Side-chain changes in a minibinder for an XRE family regulator

The target was an XRE family transcriptional regulator from Zymomonas mobilis.

Target sequence: MGTVKLTPELMAQAMAEVDWDKIDAMTDEDIEQQIADNPDAAPLLNEKQQIGGMIQIIRRKLEMSQKAFAENFHLSIHALRDWEQGRRKPEQGTLNYLYVIRDNPDIVLRTIKHAA

Starting binder sequence: MNLTEVMRVFRDLDKNPEYSEHVKGYSTDYGALTLLGDLDRYGISGDEEATLDDVFIVMGFQEKINPRLKKAVEILRELV

The predicted pose of the binder on its target:
């Protein structure tokens, strides 16, 4: 069975249609309004939910439990659980660290193990 | 299975009266667009193809927000 590949070009084209200012400004109440307006529709996620999904994907690709991820990268497991559930967003410094982990997990692990 | 195949499954299920009422949230072009937009924002730019696991993470948030989606997600899980 053939598949349609989501290439960077196709995704960039789709991204041009997305109103990121609207998404970044969405509150929990705006999310609830989406459901009220179209009860059957799958909603767009707000920023903290999208970051929570990103963190889950990073951790899954490393094949780590929440506990292992928190221990290996020296993160609070309680904070990690909140972030992954979309309940709150990490502070910017931590978010930047997570981006570095996403892109360079082995370098990060090597570096912080040597520092300890 | 990838996002495009997931959307195709839901569109096919929407044509079947037994499933149609359960899959409306994902069987439309809007449903596909919300999954694509949400997945792209996750910042997994090195992964050019959304995997089924990625799709389920997004759907997990969506079904918590809108419980009417839970049956559609359950149907997809049974198919994979």
């Amino acid at each position: 069975m053939g598949t349609v590949k989501l290439t960077p070009e196709l995704m960039a084209q789709a991204m041009a249609e997305v109103d990121w200012d609207k998404i970044d400004a969405m509150t929990d109440e705006d999310i609830e309004q989406q459901i009220a307006d179209n009860p059957d529709a799958a909603p767009l996620l707000n920023e903290k939910q999208q970051i929570g999904g990103m963190i889950q994907i990073i951790r899954r690709k490393l094949e780590m439990s929440q506990k292992a991820f928190a221990e290996n990268f020296h993160l609070s497991i309680h904070a990690l659980r909140d972030w992954e559930q979309g309940r709150r967003k990490p502070e910017q410094g931590t978010l930047n660290y997570l981006y570095v982990i996403r892109d360079n997990p082995d370098i990060v692990l090597r570096t912080i193990k040597h520092a300890a | 299975m990838n996002l495009t195949e997931v959307m195709r499954v839901f569109r096919d299920l929407d044509k079947n009266p037994e499933y149609s009422e359960h899959v409306k949230g994902y069987s439309t072009d809007y449903g596909a667009l919300t999954l694509l937009g949400d997945l792209d924002r996750y910042g997994i730019s090195g992964d050019e193809e959304a995997t089924l696991d990625d799709v389920f993470i997004v759907m997990g948030f969506q079904e918590k927000i809108n419980p009417r989606l839970k049956k559609a997600v359950e149907i997809l899980r049974e198919l994979v």

All structures and binding outcomes described here were computed, and only experiments could confirm them.

1. The first step put methionine in place of Tyr42, which lay in the binder's second helix against target Gln50, Gly53, Met54 and Ile57. The change brought a large improvement in predicted binding and gave the new running best. Methionine kept these partners except Met54, and its backbone hydrogen-bonded to Gln50. This largely nonpolar patch may suit an aliphatic chain better than a bulky phenol ring.

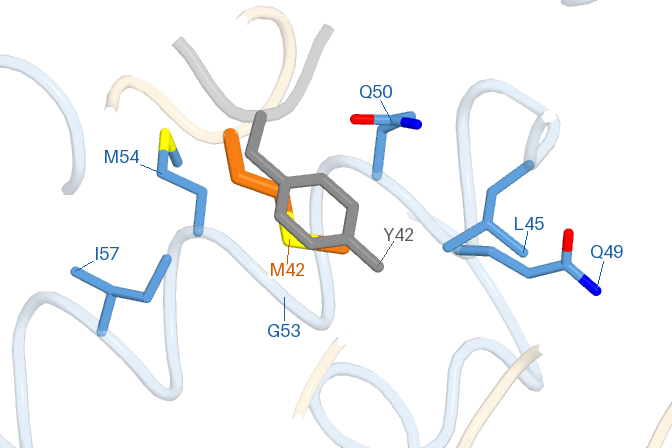
Methionine (orange) in place of Tyr42 (gray), with target Gln50, Gly53, Met54 and Ile57 (blue). These views use one predicted model apiece and draw its polar contacts as dashes; the description keeps to bonds found in a majority of the models.

2. Valine went in place of Gln62 in the third helix, and isoleucine in place of Arg68 in the fourth. The glutamine had touched target Ala42 and Pro43, hydrogen-bonding to the Pro43 backbone, while the arginine had rested on target Pro39. The pair probably left the binder holding far less tightly, according to the prediction, and was dropped. In a shifted pose, Val62 merely rested against Pro43, and Ile68 had no lasting partner. The lost hydrogen bond may have mattered, but either change could have been responsible.

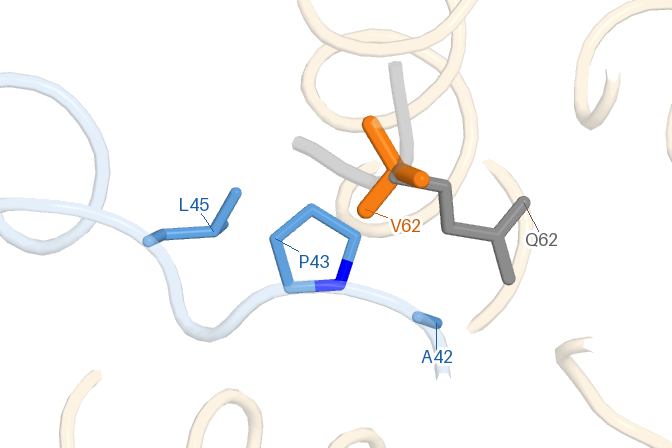
Valine in place of Gln62, with target Ala42, Pro43 and Leu45.

3. Next came tryptophan in place of Ala32 in the second helix and leucine in place of loop residue Thr51. The old residues had grazed target Leu6 and Arg60, respectively. On this prediction, the changes made binding weaker, so the running best stood. Neither newcomer engaged the target steadily, and binder Thr34 lost its hold on target Ala42 and Pro43, suggesting an indirect cost of the added bulk.

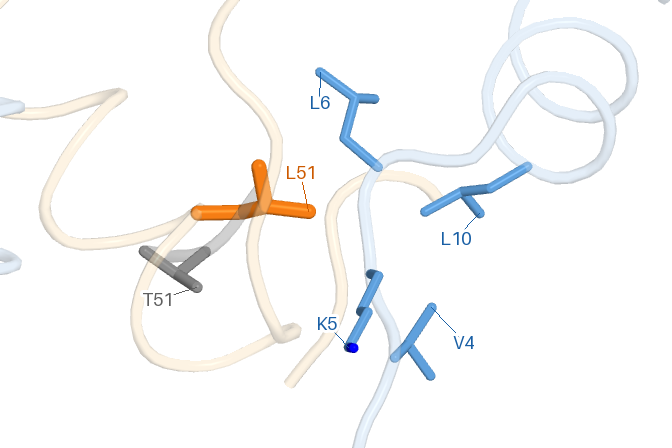
Leucine in place of Thr51, with the old binder overlaid on the new pose beside target Val4, Lys5, Leu6 and Leu10.

4. The third helix received valine in place of Ile57 and leucine in place of Gln62. The isoleucine had met the target's Gln56 and Ile57, and the glutamine its Ala42 and Pro43. Under these changes, predicted affinity moved sharply downward, and both were discarded. The binder could not be placed reliably, leaving no contacts to interpret. Leucine cannot make glutamine's hydrogen bond, although its share of the loss remained unknown.

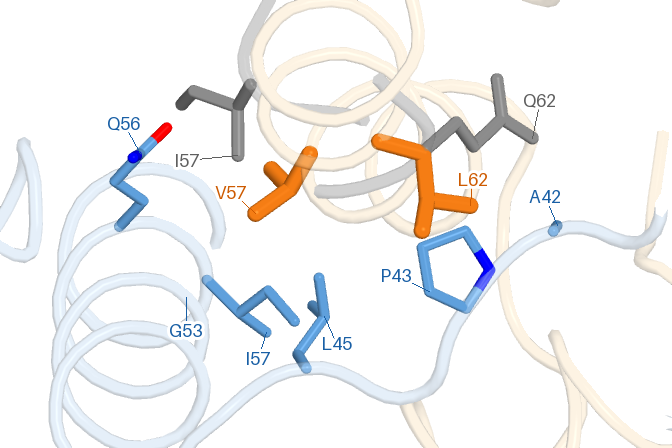
Valine in place of Ile57 and leucine in place of Gln62, with target Ala42, Pro43, Gln56 and Ile57.

5. Aspartate in place of Asn66 altered a loop residue that had touched target Ile35 and hydrogen-bonded to the backbone of Pro39 and Ala41. Introducing it left computed affinity about the same, and it was not kept. The pose moved, and Asp66 had no stable contact. A new backbone hydrogen bond between binder Gly25 and target Ala42 may have helped compensate.

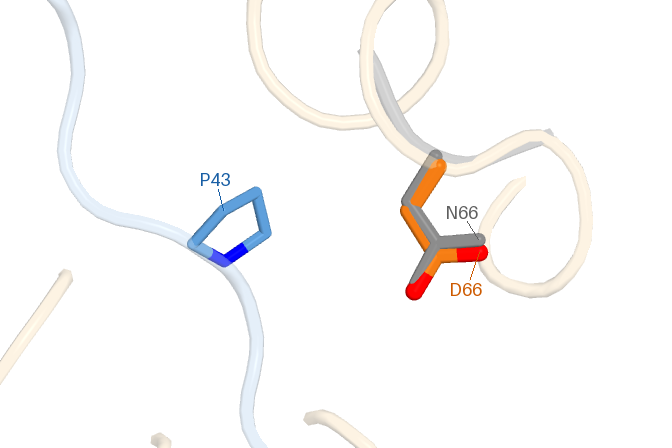
Aspartate in place of Asn66, with the old binder overlaid on the new pose beside target Pro43.

6. Arginine went in place of Gly37, a second-helix residue that had only brushed target Met15, Trp20 and Leu44. In this mutant, predicted binding was enhanced, and it became the running best. As the binder repositioned, Arg37 formed a salt bridge with target Asp28, hydrogen-bonded to the backbone of Ile23 and Met26, and lay against Ile31 and Leu44. Its long stem and charged tip apparently reached partners unavailable to glycine.

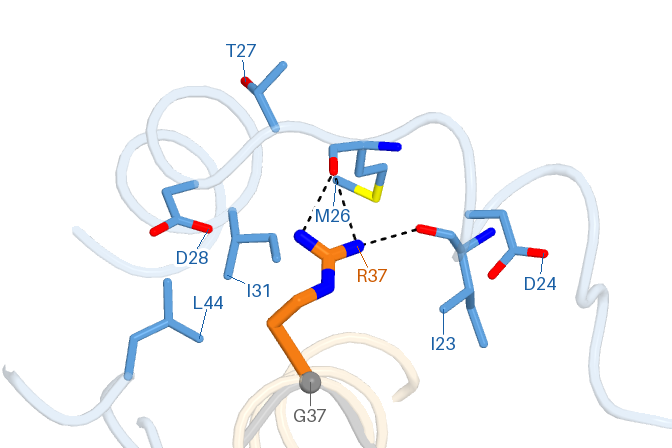
Arginine in place of Gly37, with the old binder overlaid on the new pose beside target Ile23, Met26, Asp28, Ile31 and Leu44.

7. Lysine in place of Arg11 altered a first-helix residue that had paired with target Glu17. The result was no real shift in modelled binding, and arginine stayed. Lysine kept the charge but lost the salt bridge, which presumably contributed little.

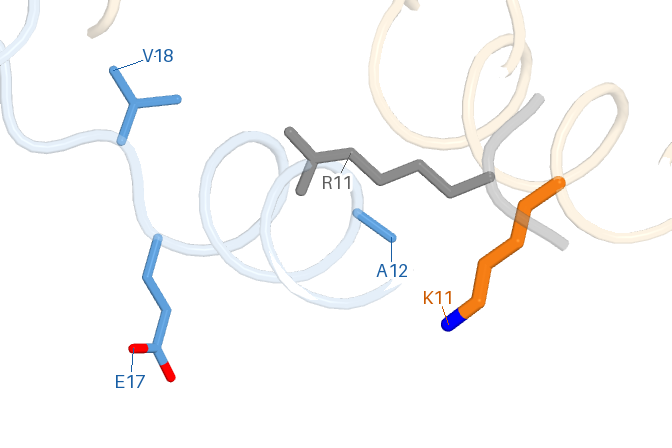
Lysine in place of Arg11, with target Ala12, Glu17 and Val18.

8. The second helix took glutamate in place of Asp38 and isoleucine in place of Met42. The aspartate had touched target Leu44 and Leu45, hydrogen-bonding to Gln50 and the Leu45 backbone; the methionine had covered target Gln50, Gly53, Met54 and Ile57. The variant was expected to bind about as tightly and was not adopted. Glu38 reproduced the aspartate's contacts and Ile42 lost only Met54, which probably explained the tolerance.

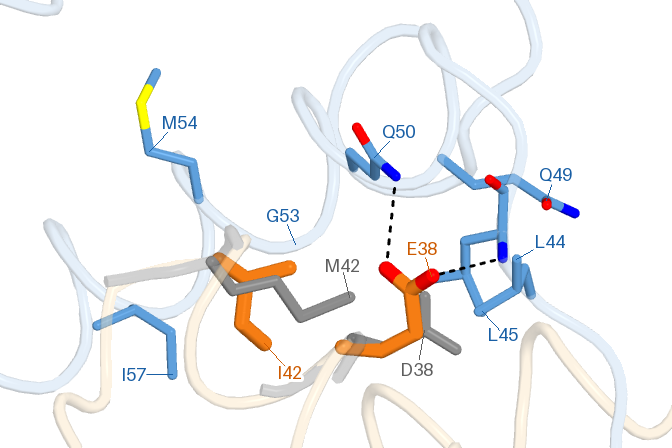
Isoleucine in place of Met42 and glutamate in place of Asp38, with target Leu45, Gln50, Met54 and Ile57.

9. Proline went in place of Asp54 and leucine in place of Ile57, both in the third helix. The aspartate had touched target Ile57 and formed a salt bridge with Arg60, while the isoleucine had met target Gln56. On this prediction, the pair made binding much weaker, and it was set aside. Leu57 contacted target Gly53, Gln56 and Ile57, but Pro54 scarcely reached the target. Proline lacks both a charge and a backbone amide hydrogen, and may have disturbed the helix.

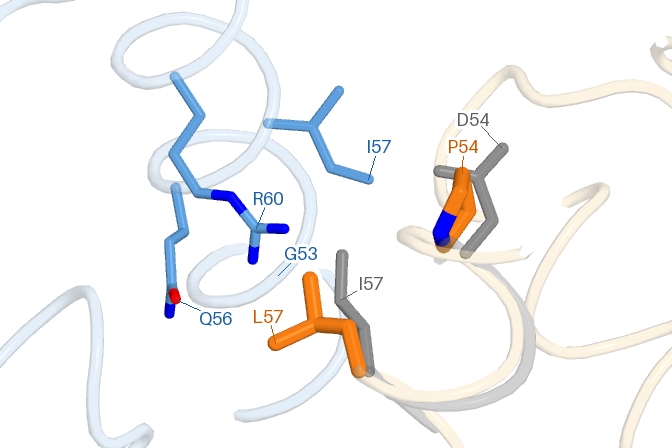
Leucine in place of Ile57 and proline in place of Asp54, with target Gly53, Gln56, Ile57 and Arg60.

10. This step combined valine in place of Thr34 with glutamate in place of Asp54, the partner of target Arg60. The threonine, in the second helix, had lain along target Ala42, Pro43 and Leu44, hydrogen-bonding to the Ala42 backbone. Under these changes, computed affinity hardly moved, and the running best remained. The hydrogen bond and salt bridge disappeared, but Val34 kept the threonine's packing and Glu54 still touched target Ile57. Neither polar link seemed essential.

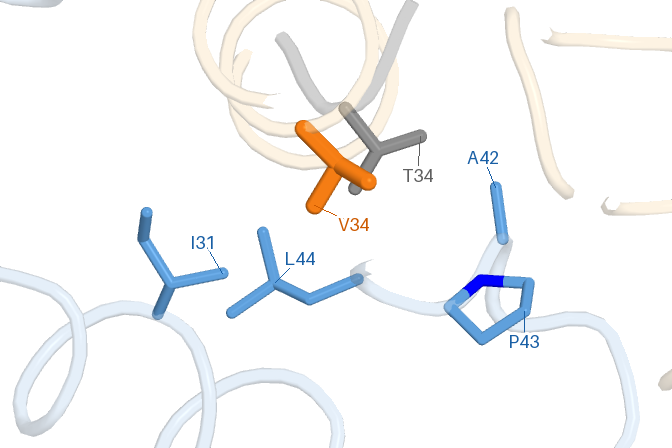
Valine in place of Thr34, with target Ile31, Ala42, Pro43 and Leu44.

11. Valine was tried in place of Asp38, the hydrogen-bonding partner of target Leu45 and Gln50. Introducing it left predicted affinity essentially unchanged, and aspartate was retained. Valine gave up those bonds but still sat against target Leu44 and Leu45, so nonpolar contact may have sufficed there.

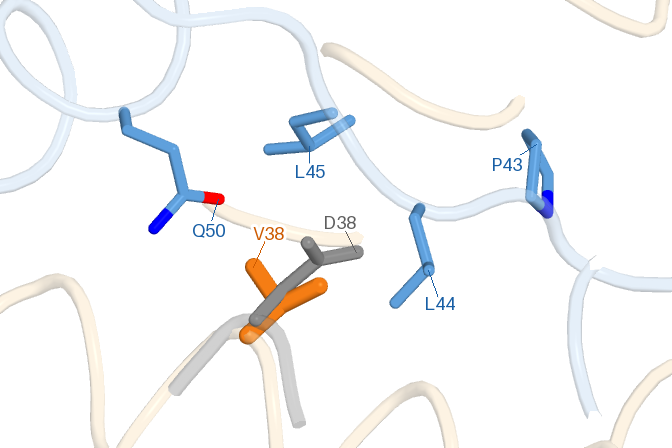
Valine in place of Asp38, with target Leu44, Leu45 and Gln50.

12. Leucine in place of Ile57, the binder's contact with target Gln56, was now tested alone. Modelled binding was preserved in this mutant, which did not displace the running best. Leucine again reached target Gly53, Gln56 and Ile57. Its harmlessness here pointed to proline as the likely cause of the loss in step 9.

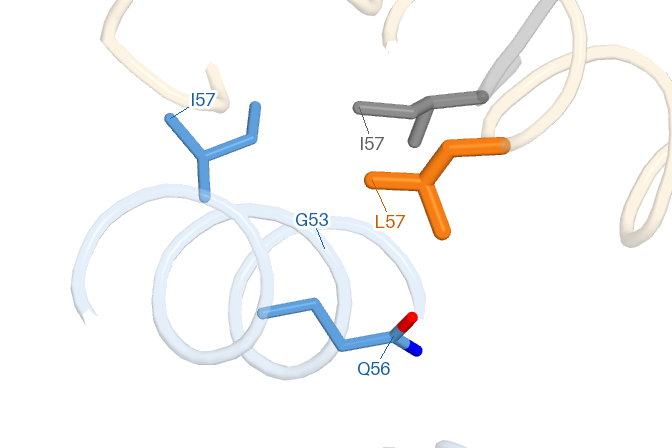
Leucine in place of binder Ile57, with target Gly53, Gln56 and Ile57.

13. Tryptophan went in place of Ile44, a loop residue resting on target Ile57, and glutamate in place of Arg68, which had hydrogen-bonded to the target's Pro39 backbone and paired with Asp40. What followed was a steep decline in predicted binding, and neither was kept. Trp44 only skimmed target Leu6, and Glu68 found no steady partner. The ring may have been too large, or Asp40 may have repelled the glutamate; the step could not separate these effects.

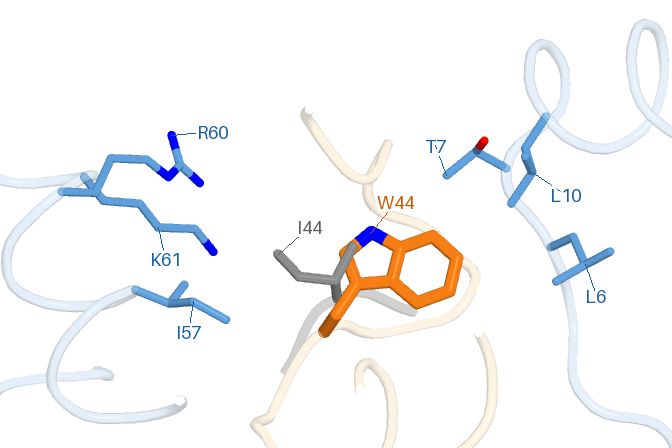
Tryptophan in place of Ile44, with target Leu6, Leu10, Ile57 and Arg60.

14. Isoleucine in place of Asp12, in the first helix, came with proline in place of loop residue Asp47. Neither aspartate had engaged the target consistently. The resulting binder was predicted to hold more tightly and became the running best. In a shifted pose, Ile12 met target Leu10 and Ala14, while Pro47 joined binder Leu3, Thr4 and Met7 around target Trp20. Trading charges for nonpolar groups plausibly suited these hydrophobic surfaces, though neither change could be credited alone.

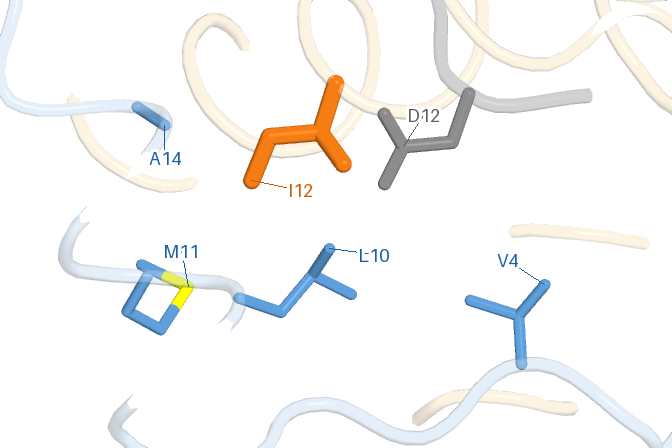
Isoleucine in place of Asp12, with target Val4, Leu10, Met11 and Ala14.

15. Arginine went in place of Lys71, a fourth-helix residue without a regular target partner. On this prediction, binding was no different to speak of, and lysine stayed. Arginine only brushed target Met1, so the position was probably too peripheral to matter.

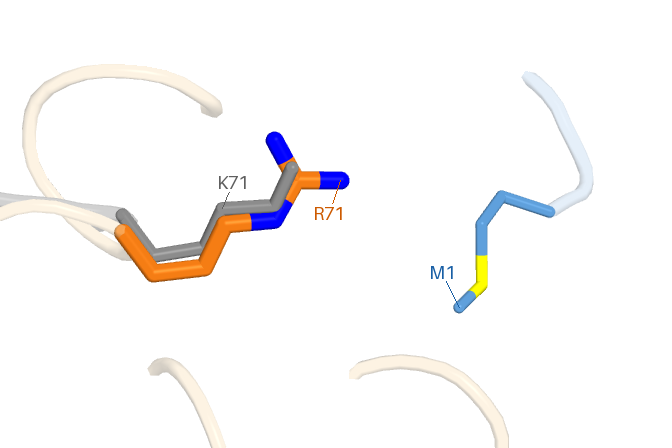
Arginine in place of Lys71, with target Met1.

16. Alanine went in place of Arg8 in the first helix, and lysine in place of Leu33 in the second. The arginine had touched target Ala14, and the leucine target Ile23, Met26 and Ile31. Under these changes, predicted affinity moved upward, and both were kept. Ala8 nestled against target Met11, Ala14 and Met15. Lys33 retained the leucine's packing, hydrogen-bonded to the target backbone at Asp24 and Met26, and took over binder Arg37's salt bridge with Asp24. Closer helix packing, the new polar links or both may have helped.

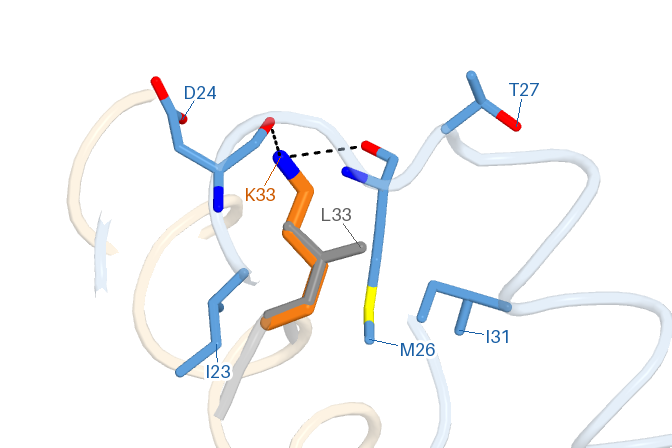
Lysine in place of Leu33, with target Ile23, Asp24, Met26 and Ile31.

The best design overall was that of step 16, carrying Ala8, Ile12, Lys33, Arg37, Met42 and Pro47. It was predicted to bind far better than the starting binder, with a confidently modelled interface.

Final binder sequence: MNLTEVMAVFRILDKNPEYSEHVKGYSTDYGAKTLLRDLDRMGISGPEEATLDDVFIVMGFQEKINPRLKKAVEILRELV

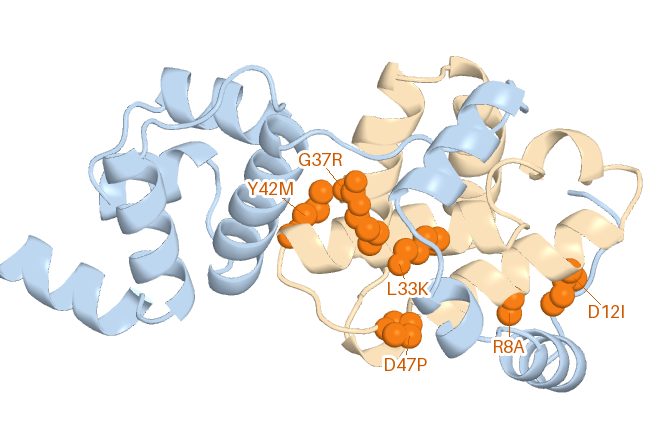
The final complex, with the target pale blue, the binder pale orange and the side chains that differ from the start as orange spheres.

For this target, the predictions favored nonpolar binder residues over its hydrophobic patches: a small one at position 8 and a larger one at 12 against target Met11 and Ala14, residues 3, 7 and 47 around target Trp20, and aliphatic chains at 42 and 44 beside target Ile57. They also favored long, positive side chains at 33 and 37, facing target Asp24 and Asp28, and keeping binder Gln62 and Arg68 along the target loop from Pro39 to Pro43. Of these preferences, only those at 37 and 42 rested on single changes. Positions 34 and 38 tolerated valine, and 57 leucine. The predictions argued against proline at 54 and, on the evidence of paired changes, against tryptophan at 32 or 44, nonpolar residues at 62 and loss of the positive charge at 68.